# Nanobody interface with valine--tRNA ligase

The target was the GST C-terminal domain of human valine--tRNA ligase.

Target sequence: GSRAAVLVQQWVSYADTELIPAACGATLPALGLRSSAQDPQAVLGALGRALSPLEEWLRLHTYLAGEAPTLADLAAVTALLLPFRYVLDPPARRIWNNVTRWFVTCVRQPEFRAVLGEVVLYSGARPLSHQ

Starting nanobody, numbered sequentially along the chain: EVQLVESGGRLVRTGGSLRLSCAASGFTSSIGYMGWFRQAPGKEREVVAAINISGGGTWHADFVKGRFTISRDNAKNTVYLQMNSLKPEDTAVYYCAAGRGVGSVTYPGGYDYWGQGTQVTVSS

Modelled complex:
């Protein structure tokens, strides 16, 4: 009911205001799209702080607003495409296990694949591609 | 502004077990993850295991998988390394470390705070 609709709105807002800025800050310098003047640990710290509420919530929930995916899941997954492509290597994904489980679960579903296409996870050994 | 103190290192026989502890104090709310590293004489410091303080997710290096287990207490102020089936090649100084960010948990550069180390010696 209305609780689910409120949760959807809250997580969509969180994705827009907290996840996207932190993800861009952590990934755009590595892609050469922004100056890397800031301390590398500071931008990774900001991403970690943005991921922590998501990690804690997903420890107890399958999707962000209930038992089925909603716009909240699409918004948050979309905000995290770059971090999962260029930052979260296999060891990092193991310790961010709830966000990773949720991300992989979402991007494998037909509805998400129709919007996002094939999603590639960071291997840690792969250099940036200009293809 | 965060202090890490390791304890529990000692001499043990091959096949034995040992539990290391790392107590964190100071502004511990800034810690996102903690890890254990080790350094044998003449070798580079290497990651053993890491844990996410918020979610409790863990990672272990392949060379210790099945033998060592990282864990944390409920207050999230202490991290442990349970070491079983110890071998002479496990002899090293073991360091506790803590990081704020997401970064690679396998590199020392991903950790902002370090303990002074505790010696583990495994005799034949």
């Amino acid at each position: 009911g209305s609780r689910a609709a409120v949760l959807v709105q809250q997580w969509v807002s969180y994705a827009d205001t907290e996840l996207i800025p932190a993800a861009c800050g952590a990934t755009l310098p590595a892609l050469g799209l922004r100056s890397s003047a800031q301390d590398p640990q500071a931008v990774l710290g900001a991403l970690g702080r943005a991921l922590s509420p998501l990690e804690e919530w997903l420890r107890l929930h399958t999707y962000l607003a209930g038992e089925a995916p909603t716009l909240a899941d699409l918004a948050a997954v979309t905000a995290l495409l770059l971090p999962f492509r260029y930052v979260l290597d296999p060891p990092a994904r193991r310790i961010w296990n709830n966000v990773t489980r949720w991300f992989v679960t979402c991007v494998r579903q037909p509805e998400f694949r129709a919007v996002l296409g094939e999603v590639v996870l960071y291997s840690g050994a792969r250099p940036l591609s200009h293809q | 502004e965060v202090q890490l103190v390791e304890s529990g290192g000692r001499l043990v026989r091959t096949g034995g077990s040992l539990r290391l502890s790392c107590a964190a104090s100071g502004f511990t709310s800034s810690i996102g993850y903690m890890g254990w590293f080790r350094q044998a004489p003449g070798k580079e410091r290497e990651v053993v295991a890491a844990i996410n303080i918020s979610g409790g997710g863990t990672w272990h290096a392949d060379f210790v998988k099945g033998r060592f287990t990282i864990s944390r207490d409920n207050a999230k102020n202490t991290v442990y390394l349970q070491m079983n089936s110890l071998k002479p090649e496990d002899t090293a100084v073991y360091y506790c470390a803590a990081g704020r960010g997401v970064g690679s948990v396998t590199y020392p550069g991903g950790y902002d705070y370090w303990g002074q180390g505790t010696q583990v010696t495994v005799s034949s």

All structures and binding outcomes here were computed, not measured.

## The CDR2 and CDR3 loops

The first candidate put serine in place of binder Asn52 and asparagine in place of Asp112. Asn52, in CDR2, had packed against target Ile95 and hydrogen-bonded to its backbone, while Asp112, in CDR3, had grazed target Gln41. After these edits, the binder showed a large loss in predicted affinity relative to the baseline, the starting design. It could not be placed confidently. Serine may have been too short to reach the backbone, though neither edit was tried alone.

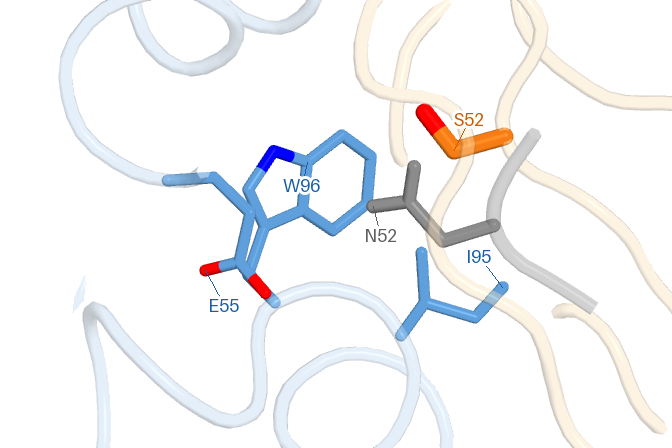
Serine in place of binder Asn52, with the old side chain gray, the new one orange, and target Glu55, Ile95 and Trp96 blue. These views use one predicted model apiece and draw its polar contacts as dashes; the discussion ignores those that don't recur across predictions.

Next came phenylalanine in place of CDR2's Gly57, which had brushed target Arg94, Ile95 and Asn97. With this edit, the candidate ranked far below the baseline in predicted binding. No reliable bound structure emerged, perhaps because the loop had no room for a ring or needed glycine's flexibility.

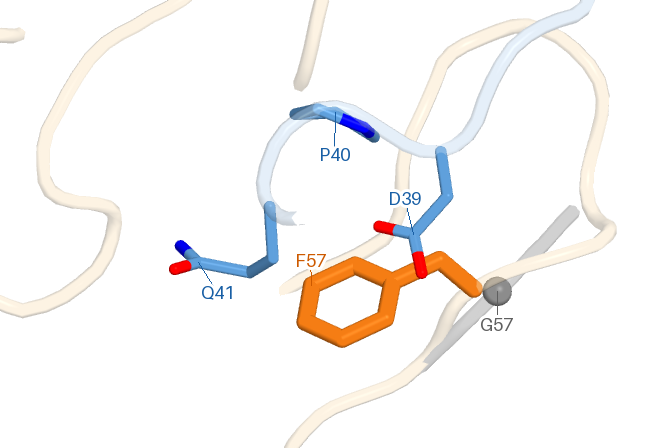
Phenylalanine in place of binder Gly57, with the old binder overlaid on the new pose and target Asp39, Pro40 and Gln41 drawn.

Serine went in place of CDR3's Gly103, which had lightly contacted target Leu44 and Ala92. Once this edit was made, the binder was expected to bind better, and it became the baseline. Ser103 rested against target Val87 and hydrogen-bonded to its backbone, while several other CDR3 hydrogen bonds rearranged. A small polar side chain probably reached surface that glycine could not.

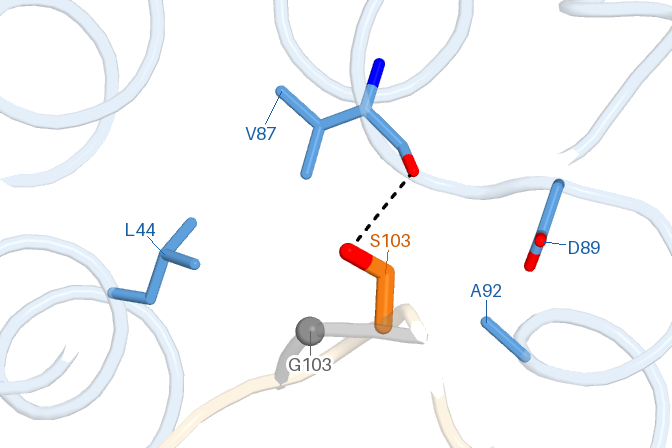
Serine in place of binder Gly103, with target Leu44, Val87, Asp89 and Ala92.

Another candidate had serine in place of CDR3's Arg100, which had formed a salt bridge with target Asp39 and leaned on Gln41. The binder was now predicted to bind less readily, so the baseline stood. Ser100 only skimmed target Leu44, Gly45, Gly48 and Arg49, apparently too little to repay the lost charge pair.

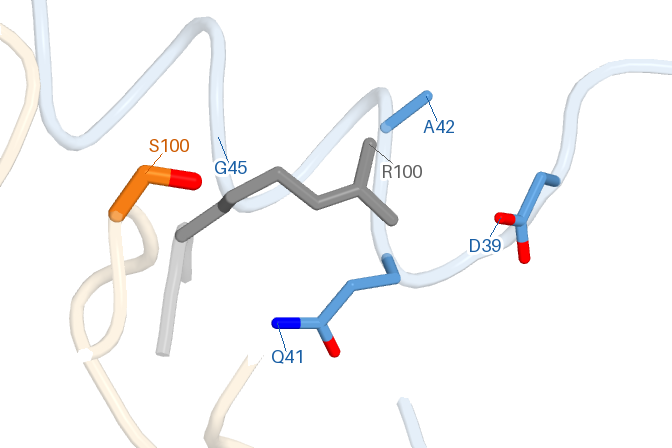
Serine in place of binder Arg100, with target Asp39, Gln41, Ala42 and Gly45.

Isoleucine in place of CDR2's Trp59 was paired with glutamine in place of binder Asp112. The tryptophan had covered target Pro91 and Arg94, and the aspartate had lain against target Gln41. These edits left the modelled binder about as sticky as before and were not kept. Ile59 packed only against Arg94, while Gln112 hydrogen-bonded to Gln41, so a gain may have offset a loss.

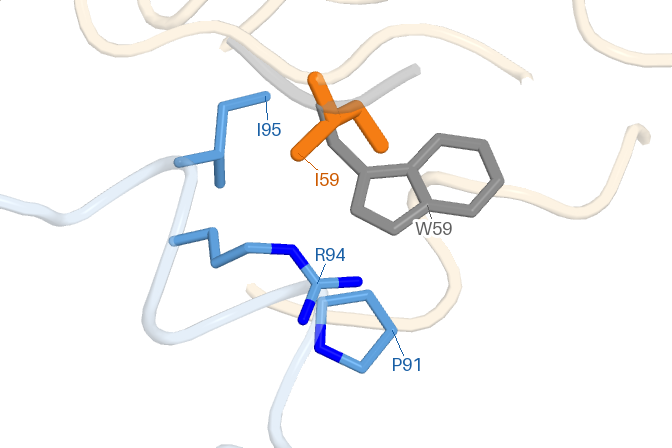
Isoleucine in place of binder Trp59, with target Pro91, Arg94 and Ile95.

Tryptophan was tried in place of binder Asn52, which had bonded to the backbone of target Ile95 and packed against Ile95 and Trp96. Carrying it, the binder formed a far weaker predicted interaction than the baseline did. Its placement was uncertain. The bulky indole probably could neither fit asparagine's space nor reproduce its hydrogen bond.

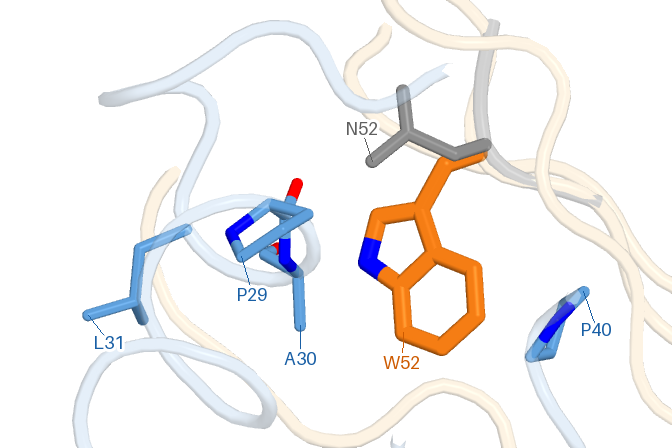
Tryptophan in place of binder Asn52, with the old binder overlaid on the new pose and target Pro29, Ala30, Leu31 and Pro40 drawn.

A CDR3 candidate combined serine in place of Arg100 with valine in place of Tyr107. The arginine had engaged target Asp39 and Gln41, whereas the tyrosine had no steady target contact. After both edits, the binder gained predicted affinity and became the baseline. Ser100 grazed target Leu44 and Gly45, and Val107 found no lasting partner, so the contacts did not explain the gain. Since serine alone had hurt, valine appeared to help in this pairing, possibly through loop shape.

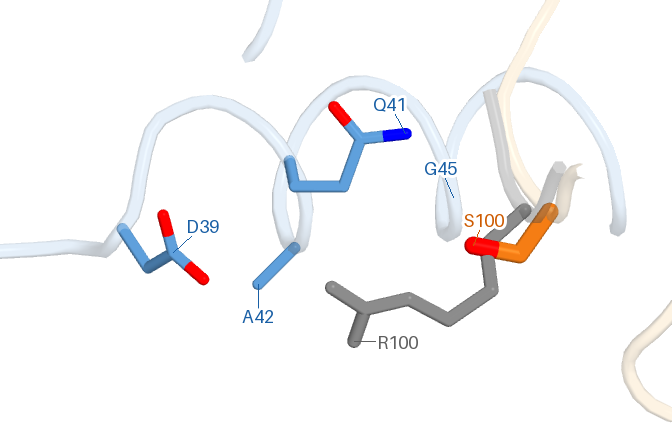
Serine in place of binder Arg100 in the paired candidate, with target Asp39, Gln41, Ala42 and Gly45.

## Around target Pro91, Arg94 and Ile95

Isoleucine went in place of CDR2's Thr58, which had brushed target Arg94 and Ile95. With this edit, the candidate ranked roughly alongside the baseline in computed binding and was not adopted. Ile58 made the same faint contacts, suggesting that this side chain contributed little to the interface.

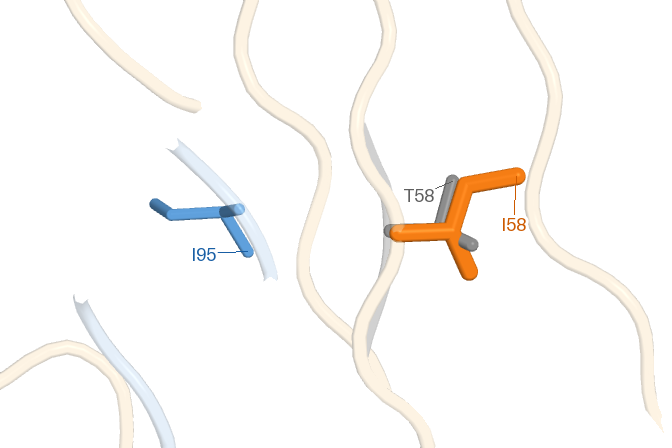
Isoleucine in place of binder Thr58, with target Ile95.

The next edit was leucine in place of CDR1's Tyr33, which had rested on target Ile95. Once it was made, the binder was predicted to bind worse. Leu33 still met Ile95, but the salt bridge between binder Lys76 and target Glu56 disappeared and CDR3's contacts shifted. Tyrosine may have seated the binder in a way that hydrophobic contact alone could not.

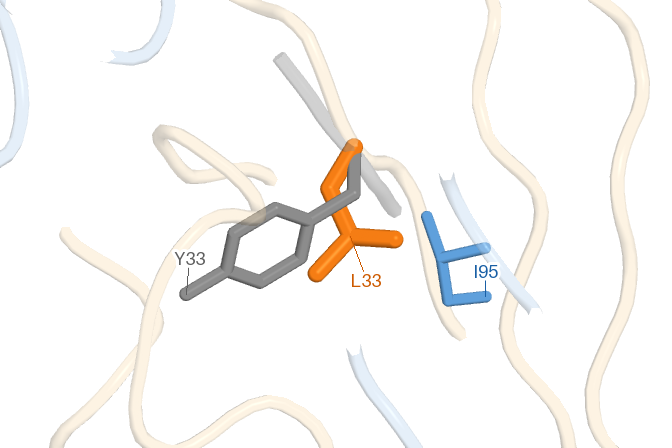
Leucine in place of binder Tyr33, with target Ile95.

Phenylalanine was put in place of binder Trp59, the partner of target Pro91 and Arg94. The binder was now expected to bind less readily. Phe59 touched both residues too, so the contacts gave no clear explanation. The broader indole may have covered the proline ring and arginine's aliphatic stem more fully.

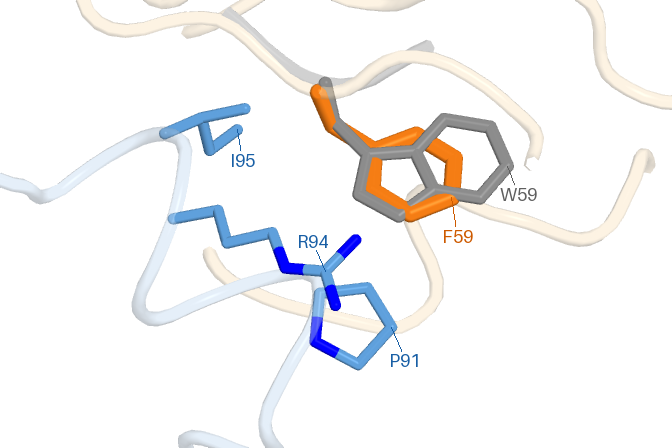
Phenylalanine in place of binder Trp59, with target Pro91, Arg94 and Ile95.

Glutamate in place of binder Trp59 came with tyrosine in place of Ser100. The tryptophan had covered target Pro91 and Arg94, and the serine had skimmed Leu44 and Gly45. Together the edits rendered the modelled binder less sticky. Glu59 formed a salt bridge with Arg94 but left Pro91, Tyr100 made only glancing contacts, and binder Asn52 lost its hydrogen bond. The new charge pair seemingly did not compensate, although neither edit could be blamed separately.

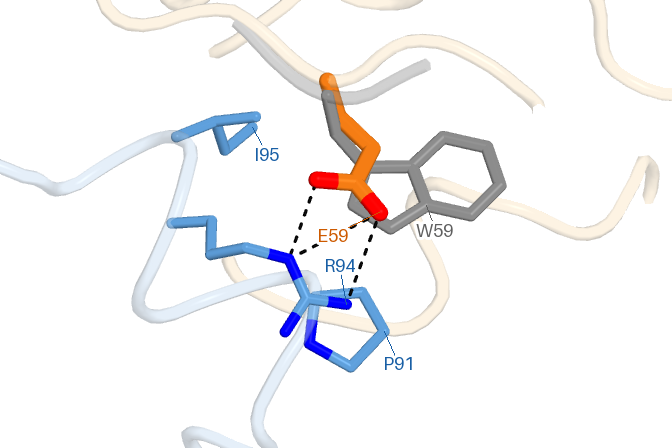
Glutamate in place of binder Trp59, with target Pro91, Arg94 and Ile95.

Another candidate carried leucine in place of binder Asn52 and tyrosine in place of CDR3's Thr106. The asparagine had held target Ile95 and Trp96, and the threonine had sat against Pro91. Its computed interaction was far weaker than the baseline's, and no dependable pose emerged. Leucine's side chain cannot hydrogen-bond, which offered one explanation, but tyrosine might also have crowded Pro91.

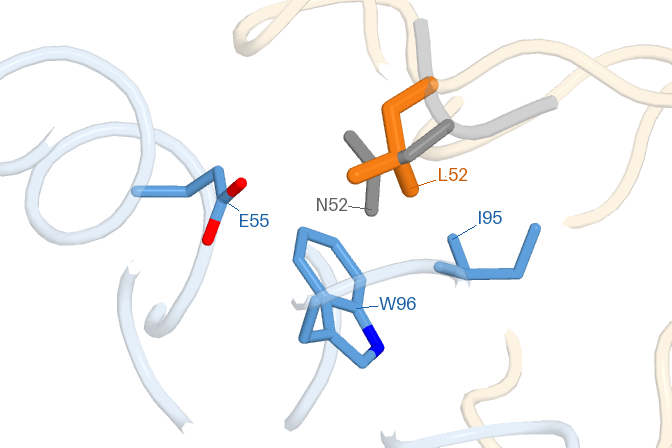
Leucine in place of binder Asn52, with target Glu55, Ile95 and Trp96.

## The CDR1 and CDR3 loops

Phenylalanine went in place of CDR1's Gly32, which had no steady contact with the target. After this edit, the binder showed a gain in predicted affinity and became the baseline. Phe32 lay against target Gly45, Gly48, Arg49 and Trp96. Glycines leave a helix face open, and the flat ring probably filled that shallow space.

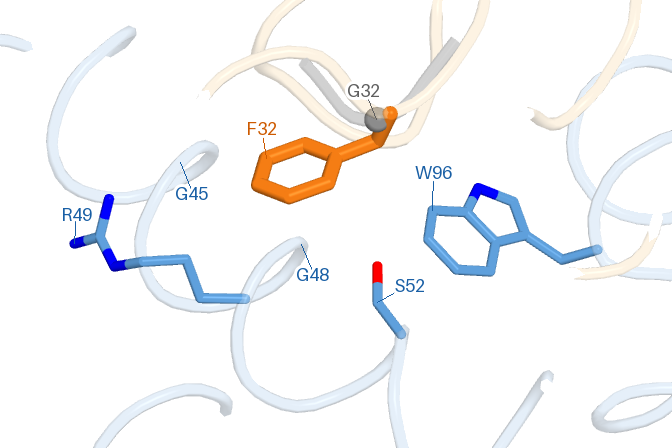
Phenylalanine in place of binder Gly32, with target Gly45, Gly48, Arg49, Ser52 and Trp96.

Asparagine was tried in place of binder Ser103, which at this stage simply packed against target Val87. With it, the candidate ranked about level with the baseline in predicted binding, and serine stayed. Asn103 kept the packing and hydrogen-bonded to Val87's backbone, while some CDR2 contacts fell away. Either small polar residue seemed to suit the site.

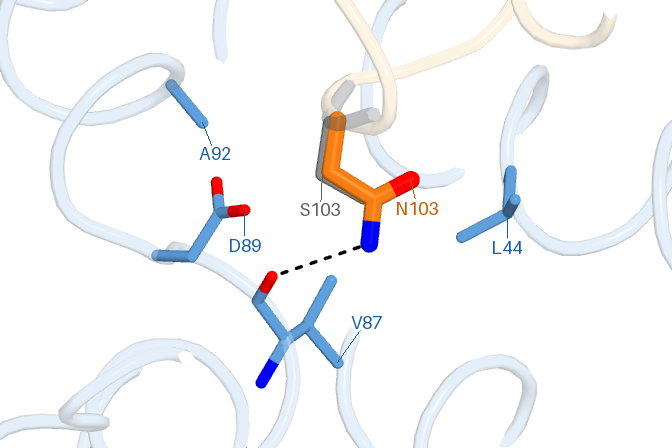
Asparagine in place of binder Ser103, with target Leu44, Val87, Asp89 and Ala92.

Then came phenylalanine in place of binder Tyr33, which had leaned on target Ile95. Once this edit was made, the binder was expected to bind worse. Phe33 scarcely reached Ile95, and binder Ser54 lost its hydrogen bond to target Ser52 and its packing against Glu55. The hydroxyl may have helped position the ring, though it had shown no hydrogen bond to the target.

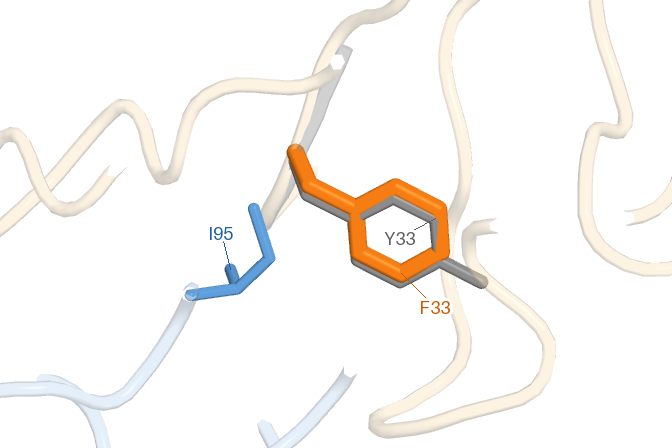
Phenylalanine in place of binder Tyr33, with target Ile95.

Valine in place of binder Tyr33 was combined with methionine in place of CDR3's Gly101. The tyrosine had packed against target Ile95, and the glycine had grazed Leu44 and Trp96. The binder was now predicted to bind far less readily. Val33 hardly met Ile95, and Met101 only brushed target Gln41 and Trp96. Lost ring packing and added bulk in CDR3 could both have contributed.

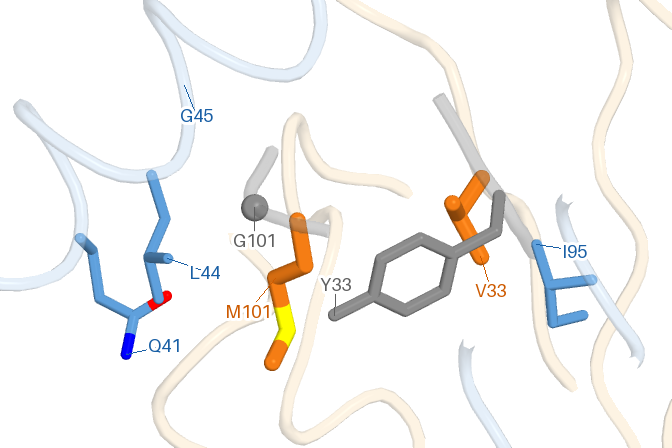
Methionine in place of binder Gly101 and valine in place of Tyr33, with target Gln41, Leu44, Gly45 and Ile95.

Asparagine in place of binder Phe32 was paired with glycine in place of Ser103. The ring had covered target Gly45, Gly48, Arg49 and Trp96, and the serine had met Val87. The pair rendered the modelled binder less sticky. Asn32 hydrogen-bonded to target Ser52 but packed only against Gly48 and Trp96, while Gly103 just skimmed target Val87 and Ala92. Reduced packing at either site may have outweighed the new bond.

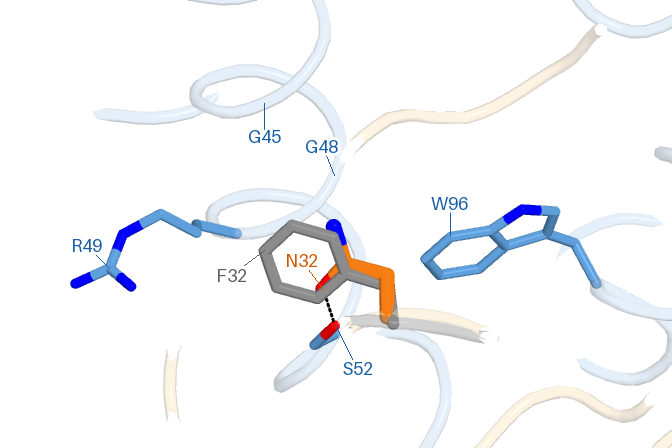
Asparagine in place of binder Phe32, with target Gly45, Gly48, Arg49, Ser52 and Trp96.

## The whole interface

The best design carried phenylalanine in place of Gly32, serine in place of both Arg100 and Gly103, and valine in place of Tyr107. It was predicted to bind far better than the starting nanobody, and its interface was modelled with confidence.

Final sequence: EVQLVESGGRLVRTGGSLRLSCAASGFTSSIFYMGWFRQAPGKEREVVAAINISGGGTWHADFVKGRFTISRDNAKNTVYLQMNSLKPEDTAVYYCAAGSGVSSVTVPGGYDYWGQGTQVTVSS

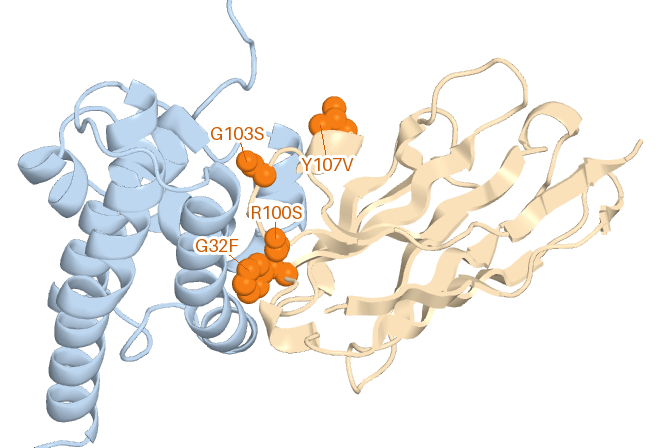
The final complex, with the target pale blue, the binder pale orange, and side chains that differ from the start as orange spheres.

The predictions favored a binder that surrounded target Ile95 and Trp96 and covered the neighbouring helical surfaces. On the binder, that meant an aromatic ring at 32 over the glycine-bearing helix face, tyrosine at 33 against Ile95, asparagine at 52 bonding to Ile95's backbone, and tryptophan at 59 across target Pro91 and Arg94. In CDR3, they favored a small polar residue at 103 beside target Val87, and serine at 100 only alongside valine at 107. Binder Val102 and Val105 supplied hydrophobic packing, and Ser54 and Lys76 added polar contacts, though none of these was varied.

The predictions argued against replacing binder Asn52 or Tyr33, putting a bulky ring at Gly57, or shrinking Trp59 to phenylalanine. Candidates that traded broad aromatic packing at 32 or 59 for a polar contact also fared worse, although each carried a second edit.